Scientist: What is the target?

Colleague: KhpA, an RNA-binding protein from Lentisphaera, or possibly one domain of it. The site spans a helical stretch and the neighboring strand and acidic tail.

Scientist: The target's sequence is: MLSFLKKLFGLESSNAGDFYPQPVGGDEDLVQLVKFMVVRMVDEPEAVQVRGENNDKGFQITVKCNQSDIGKIIGKAGKNIQALRALVSGAGVRGSRRVSVEIED

The starting nanobody, numbered sequentially along its chain, is: QVQLVESGGGLVQAGGSLRLSCAASGILSRIKSYGWYRQAPGKERELVAGIYTKSGRTYYADSVKGRFTISRDNAKNTVYLQMNSLKPEDTAVYYCAASESTFFPGDYWGQGTQVTVSS

Colleague: All structures and binding effects here come from prediction, not laboratory measurement. Each variant is compared with the template, the best design so far.

Scientist: Does the Y59->R/F103->S variant hold the target as well as the start?

Colleague: No, it is predicted to hold less well. Binder Y59 in CDR2 rests on target G71 and I74, while F103 in CDR3 lies against a patch including target I73, I74, I81 and I103. Polar replacements probably suit these greasy surfaces poorly, and no reliable pose emerges.

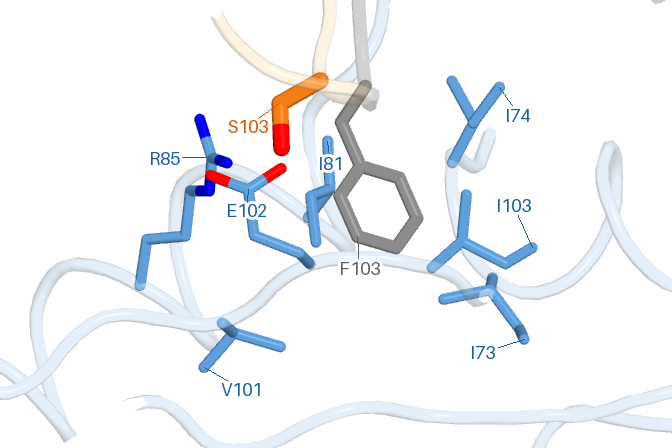
F103->S overlaid on the earlier pose near target I74, I81 and I103, with the old side chain gray, the new orange and target residues blue. Only one of the repeated predictions is pictured each time, with dashes for its possible hydrogen bonds; the text counts only contacts that most of the models share.

Scientist: If I introduce K54->N/Y59->D/F103->L, does binding go down?

Colleague: Yes, predicted binding drops, and the docking is uncertain. In CDR2, the swaps remove a positive charge beside target D105 and put an acid against target I74. Leucine keeps the CDR3 position hydrophobic, but its own effect is unknown.

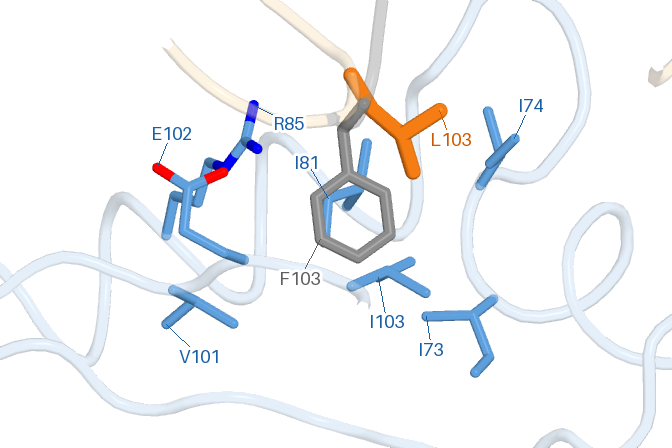
F103->L near target I73, I74, I81 and I103.

Scientist: Does K32->D/R57->M/F103->L weaken the interaction?

Colleague: Yes, the modelled interaction weakens, with no dependable pose. Binder K32 in CDR1 grazes target E102 and D105, which could repel aspartate. Methionine also lacks the side-chain groups with which binder R57 hydrogen-bonds to target Q67 and the backbone of C65 and E104.

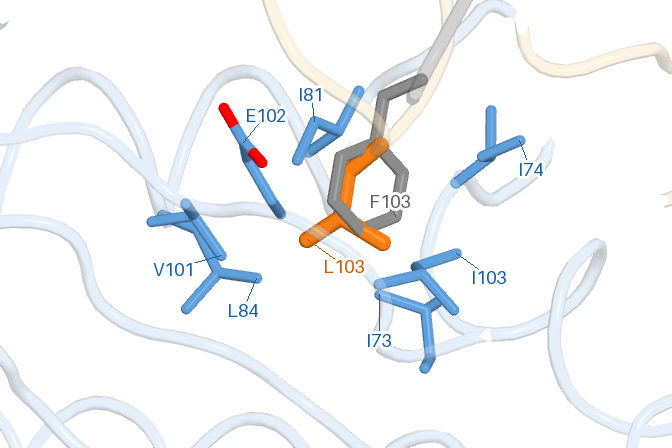
F103->L near target I74, I81 and L84.

Scientist: Is Y52->R/S55->N/F103->I a stronger or weaker binder than the template?

Colleague: Weaker, by prediction, and its placement is unclear. Binder Y52 in CDR2 lies against target I103 and D105, and binder S55 hydrogen-bonds to D105. Both aromatic residues go along with that serine, so no single swap can be blamed.

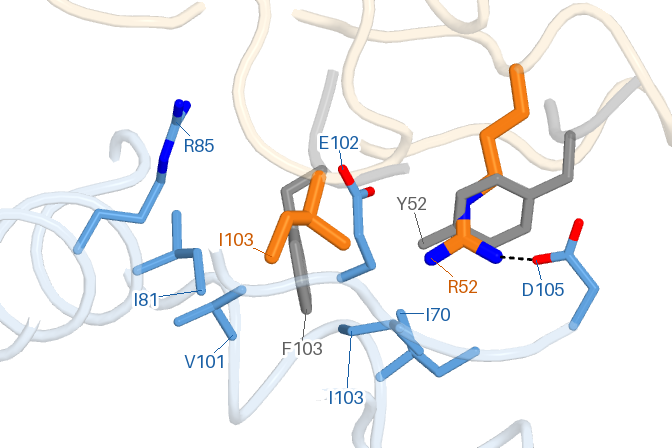
F103->I and Y52->R near target I70, I81, I103 and D105.

Scientist: Does Y52->G/S55->H/R57->N disrupt association?

Colleague: Yes, computed association suffers, leaving no trustworthy pose. All these CDR2 positions touch the target's tail. Glycine removes the ring against target I103, and histidine may crowd target D105 where serine fits.

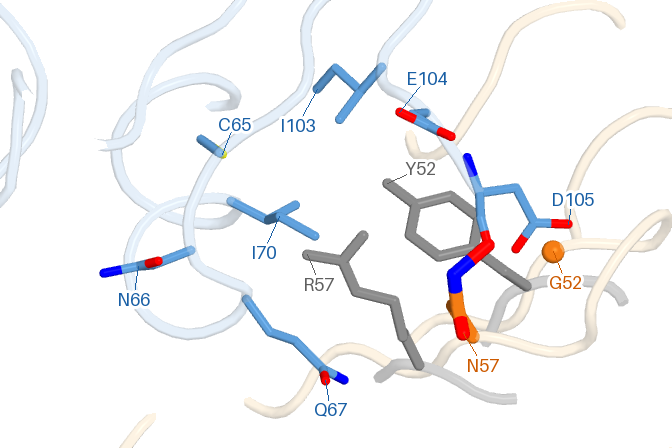
R57->N and Y52->G near target Q67, I70, I103 and D105.

Scientist: Could Y52->Q/S55->A/Y59->S cost the binder some grip?

Colleague: Yes, the predicted grip loosens, and the binder finds no clear position. CDR2 gives up the rings covering target I103 and I74 and a hydroxyl beside target D105, plausibly costing both packing and hydrogen bonding.

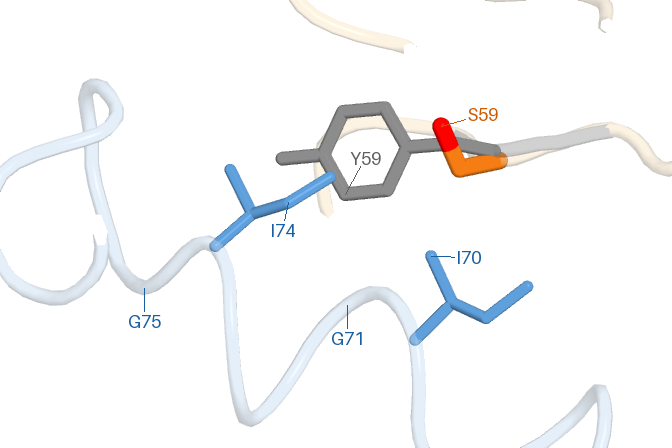
Y59->S overlaid on the earlier pose near target I70, G71, I74 and G75.

Scientist: Does K54->G/Y59->R/S101->I hold on as well as the template?

Colleague: No, its modelled hold is poorer and its pose unresolved. Binder S101 in CDR3 hydrogen-bonds to target R85 and E102, which isoleucine's side chain cannot do. The lysine by target D105 and the ring on target I74 also go.

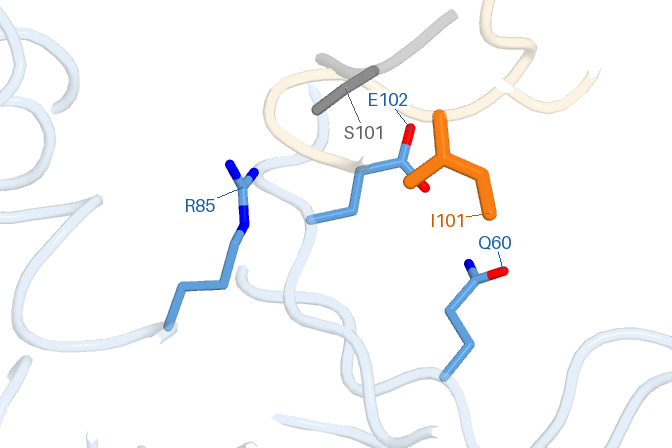
S101->I near target Q60, R85 and E102.

Scientist: With S101->L/T102->G/F103->Y, does binding go down?

Colleague: Yes, it is expected to drop, and no convincing complex forms. Binder T102 hydrogen-bonds to target E102 and the backbone of I103. CDR3 loses that hydroxyl and serine's, which may loosen it from the target's strand.

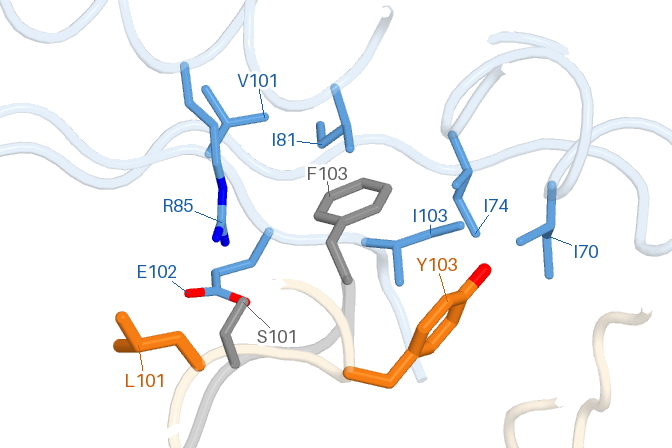
F103->Y and S101->L overlaid on the earlier pose near target I81, R85, E102 and I103.

Scientist: Does Y52->F/F103->P/F104->L weaken the interaction?

Colleague: No, the predicted interaction tightens, and this becomes the template. Binder F52 keeps tyrosine's contacts and adds target I70. Binder L104 still touches target I74, and its backbone now hydrogen-bonds to target R85. In the framework, binder E44 forms a salt bridge with target K79, L47 meets target I74, and K65 bonds to target S68's backbone. Proline makes no lasting contact, and binder Y59 leaves target G71, so the gain may reflect a broader fit.

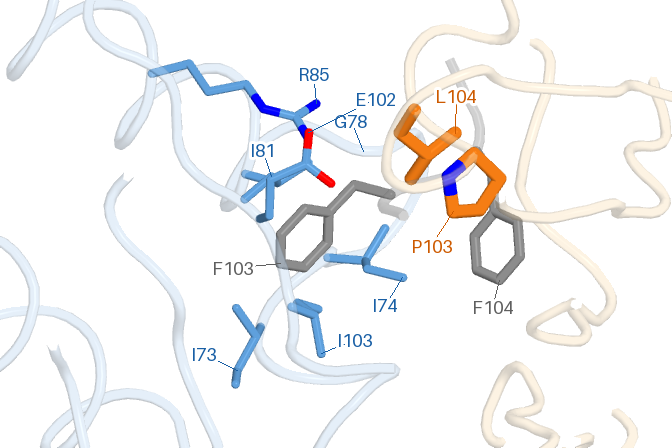
F103->P and F104->L near target I74, I81, R85 and I103.

Scientist: Is K32->I/S55->K/T102->L stronger or weaker?

Colleague: Much weaker in the prediction, with no settled pose. Binder K32 and T102 only brush the target in this template, whereas S55 hydrogen-bonds to target D105. Losing that serine may matter, though it isn't changed alone.

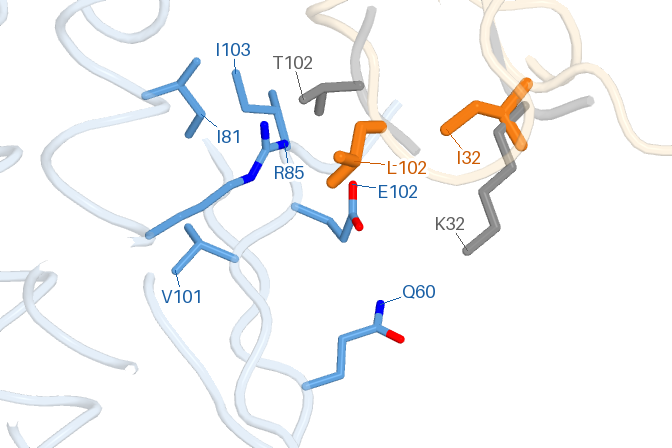
T102->L and K32->I near target Q60, R85, E102 and I103.

Scientist: Does T53->Y/T102->Y/L104->D disrupt association?

Colleague: Yes, modelled association declines. Binder position 53 in CDR2 skims target D105 either way, and binder Y102 gains hydrogen bonds to target R85 and D105. But binder D104 loses leucine's contact with target I74 and its bond to R85, while binder K54 and K65 also lose contacts. The new bonds apparently don't compensate.

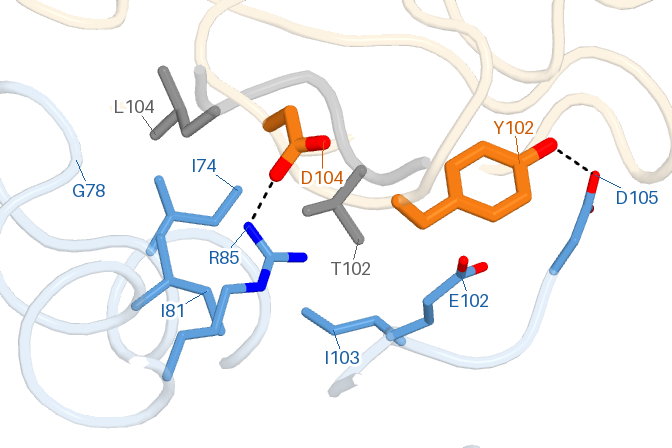
T102->Y and L104->D near target I74, R85 and D105.

Scientist: Could K54->R/R57->T/Y59->F cost some grip?

Colleague: No, the computed grip tightens, making this the template. Binder R54 keeps lysine's contacts with target D105, and F59 still covers target I70 and I74. Binder T57 trades a hydrogen bond to the target's backbone for packing against target Q67. Phenylalanine may suit those isoleucines, but the contacts don't clearly explain the gain.

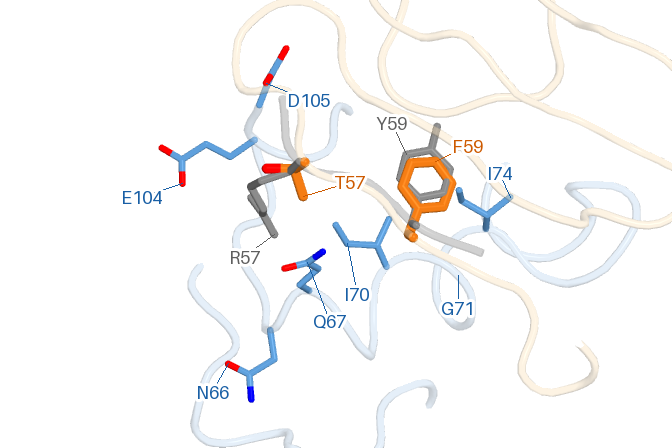
Y59->F and R57->T near target Q67, I70 and I74.

Scientist: Does F52->N/P103->M/P105->S still hold on as well?

Colleague: No, it is predicted to hold far less well, and its docking is doubtful. In this template, binder P103 sits against target I74, I81 and I103, and binder P105 in CDR3 against target Q82. Replacing both prolines could loosen the loop, while asparagine removes the ring on target I70 and I103.

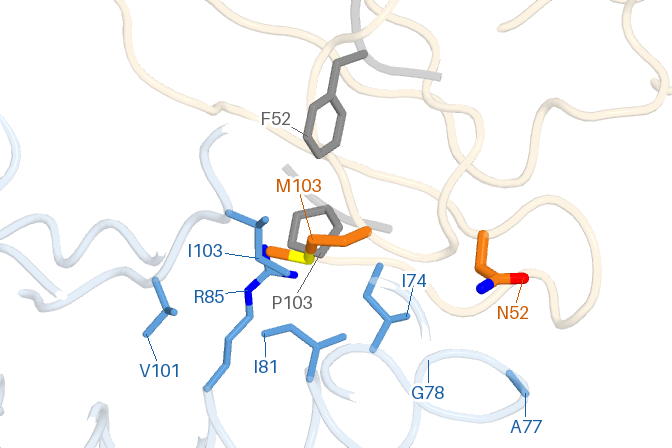
P103->M and F52->N near target I74, I81, R85 and I103.

Scientist: If I introduce F52->H/R54->K/T102->G, does binding go down?

Colleague: Yes, predicted binding falls sharply, with no reliable pose. Lysine keeps the charge by target D105, but histidine puts a more polar ring against target I70 and I103. Glycine removes the hydroxyl of binder T102, a residue that here hydrogen-bonds along target E102 and I103.

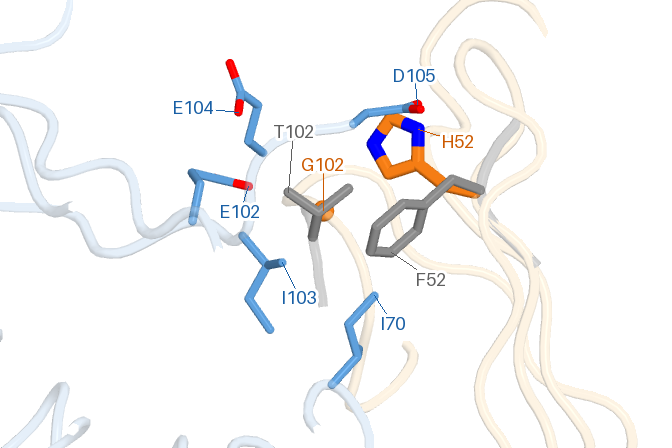
F52->H and T102->G overlaid on the earlier pose near target I70, E102, I103 and D105.

Scientist: Does R30->S/T57->R/P105->G weaken the interaction?

Colleague: Yes, greatly, in the model. Binder position 30 in CDR1 makes no lasting contact before or after. Binder R57 bonds to target E104's backbone in place of threonine's packing on target Q67, and G105 loses target Q82. These modest changes hardly explain the drop, though glycine might make CDR3 too flexible.

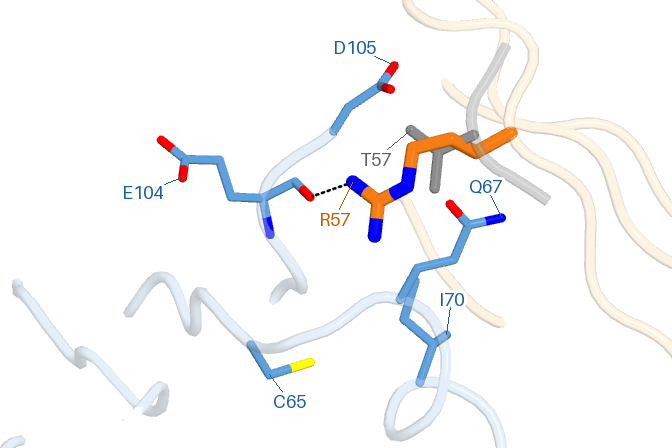
T57->R near target C65, Q67, I70 and E104.

Scientist: Is F52->I/P103->W/P105->G stronger or weaker?

Colleague: Far weaker, as computed. Binder W103 reaches target I73 and V101, but the pose shifts. Binder I52 loses target I70 and I103, G105 loses target Q82, and R54 and S55 lose backbone hydrogen bonds to target D105. The bulky tryptophan may gain contact at CDR2's expense.

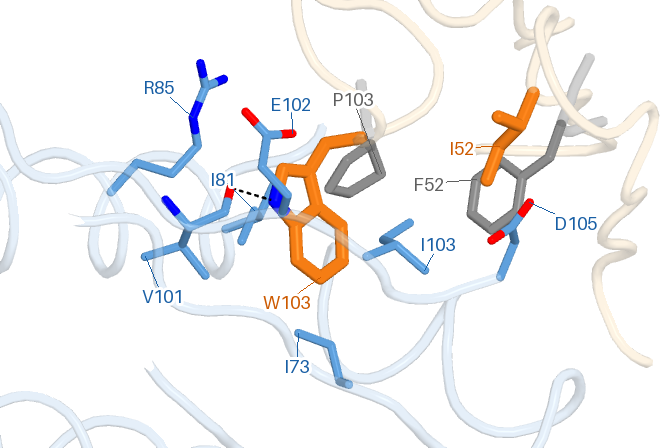
P103->W and F52->I near target I73, I81, V101, I103 and D105.

Scientist: Does P103->M/P105->V disrupt association?

Colleague: No, predicted association improves, and this becomes the template. Binder M103 covers target I74, I81 and I103 as proline does, without the backbone bond to target R85, and V105 just grazes target Q82 and R85. Some hydrogen bonds go elsewhere, but binder L47 gains target G71 and G75, and R54 forms a salt bridge with target D105. Methionine may let the interface settle. Its earlier poor showing therefore seems to depend on the accompanying F52->N or P105->S.

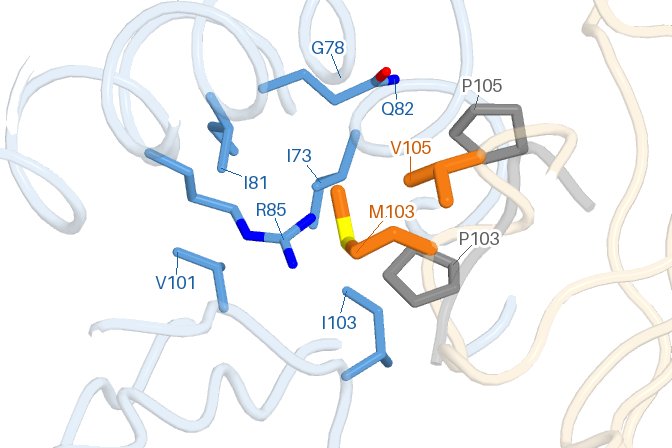
P103->M and P105->V near target I81, Q82, R85 and I103.

Scientist: Could R54->S/T102->K/M103->L cost some grip?

Colleague: Yes, the predicted grip loosens greatly. Binder S54 hardly reaches target D105. Binder K102 takes over that salt bridge but loses threonine's side-chain hydrogen bonds to the strand, and L103 moves off target I74 toward V101. Pairing the charge from another position seems insufficient.

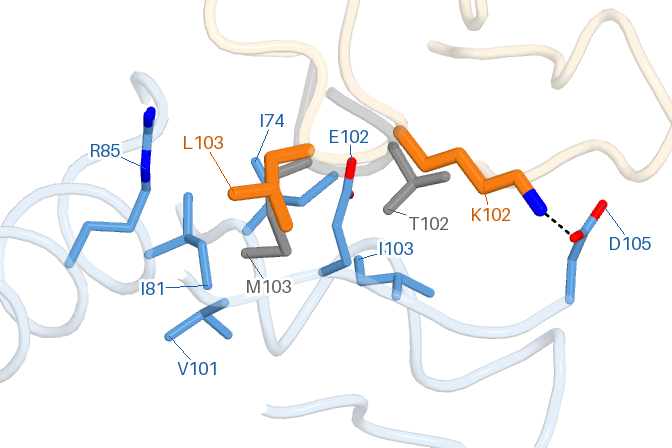
M103->L and T102->K near target I74, V101, E102, I103 and D105.

Scientist: Which design is best overall?

Colleague: The one carrying Y52->F/K54->R/R57->T/Y59->F/F103->M/F104->L/P105->V. It is predicted to bind far better than the start, with a confidently modelled interface.

Its sequence is: QVQLVESGGGLVQAGGSLRLSCAASGILSRIKSYGWYRQAPGKERELVAGIFTRSGTTFYADSVKGRFTISRDNAKNTVYLQMNSLKPEDTAVYYCAASESTMLVGDYWGQGTQVTVSS

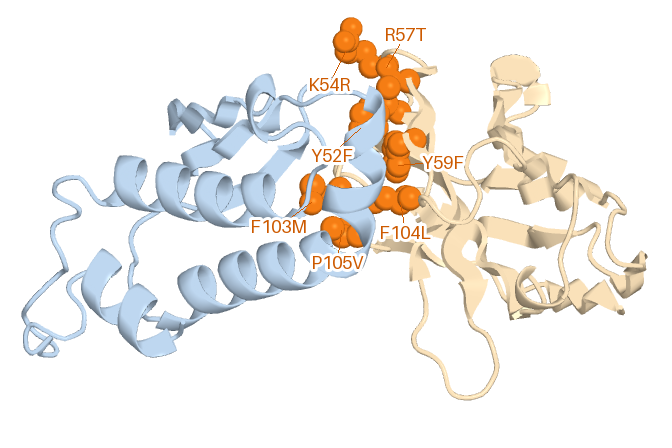
The final complex, with the target pale blue, the binder pale orange and side chains differing from the start as orange spheres.

Scientist: So what does this target want from a binder?

Colleague: The predictions favor hydrophobic cover for target I70, I74, I81 and I103, supplied by binder F52, F59 and M103, with framework L47 alongside. Around that, they favor binder R54 and S55 at target D105, the small hydroxyl residues S101 and T102 at target E102, and T57 and T58 at target Q67. Binder E44 and D62 add salt bridges to target K79 and K72.

They disfavor variants with polar replacements for the rings at binder 52 and 59, an acid at 104, glycine at 102 or 105, or tryptophan at 103, and those lacking S55 or the positive charge at 54. Since swaps always come in groups, these are preferences inferred from combinations.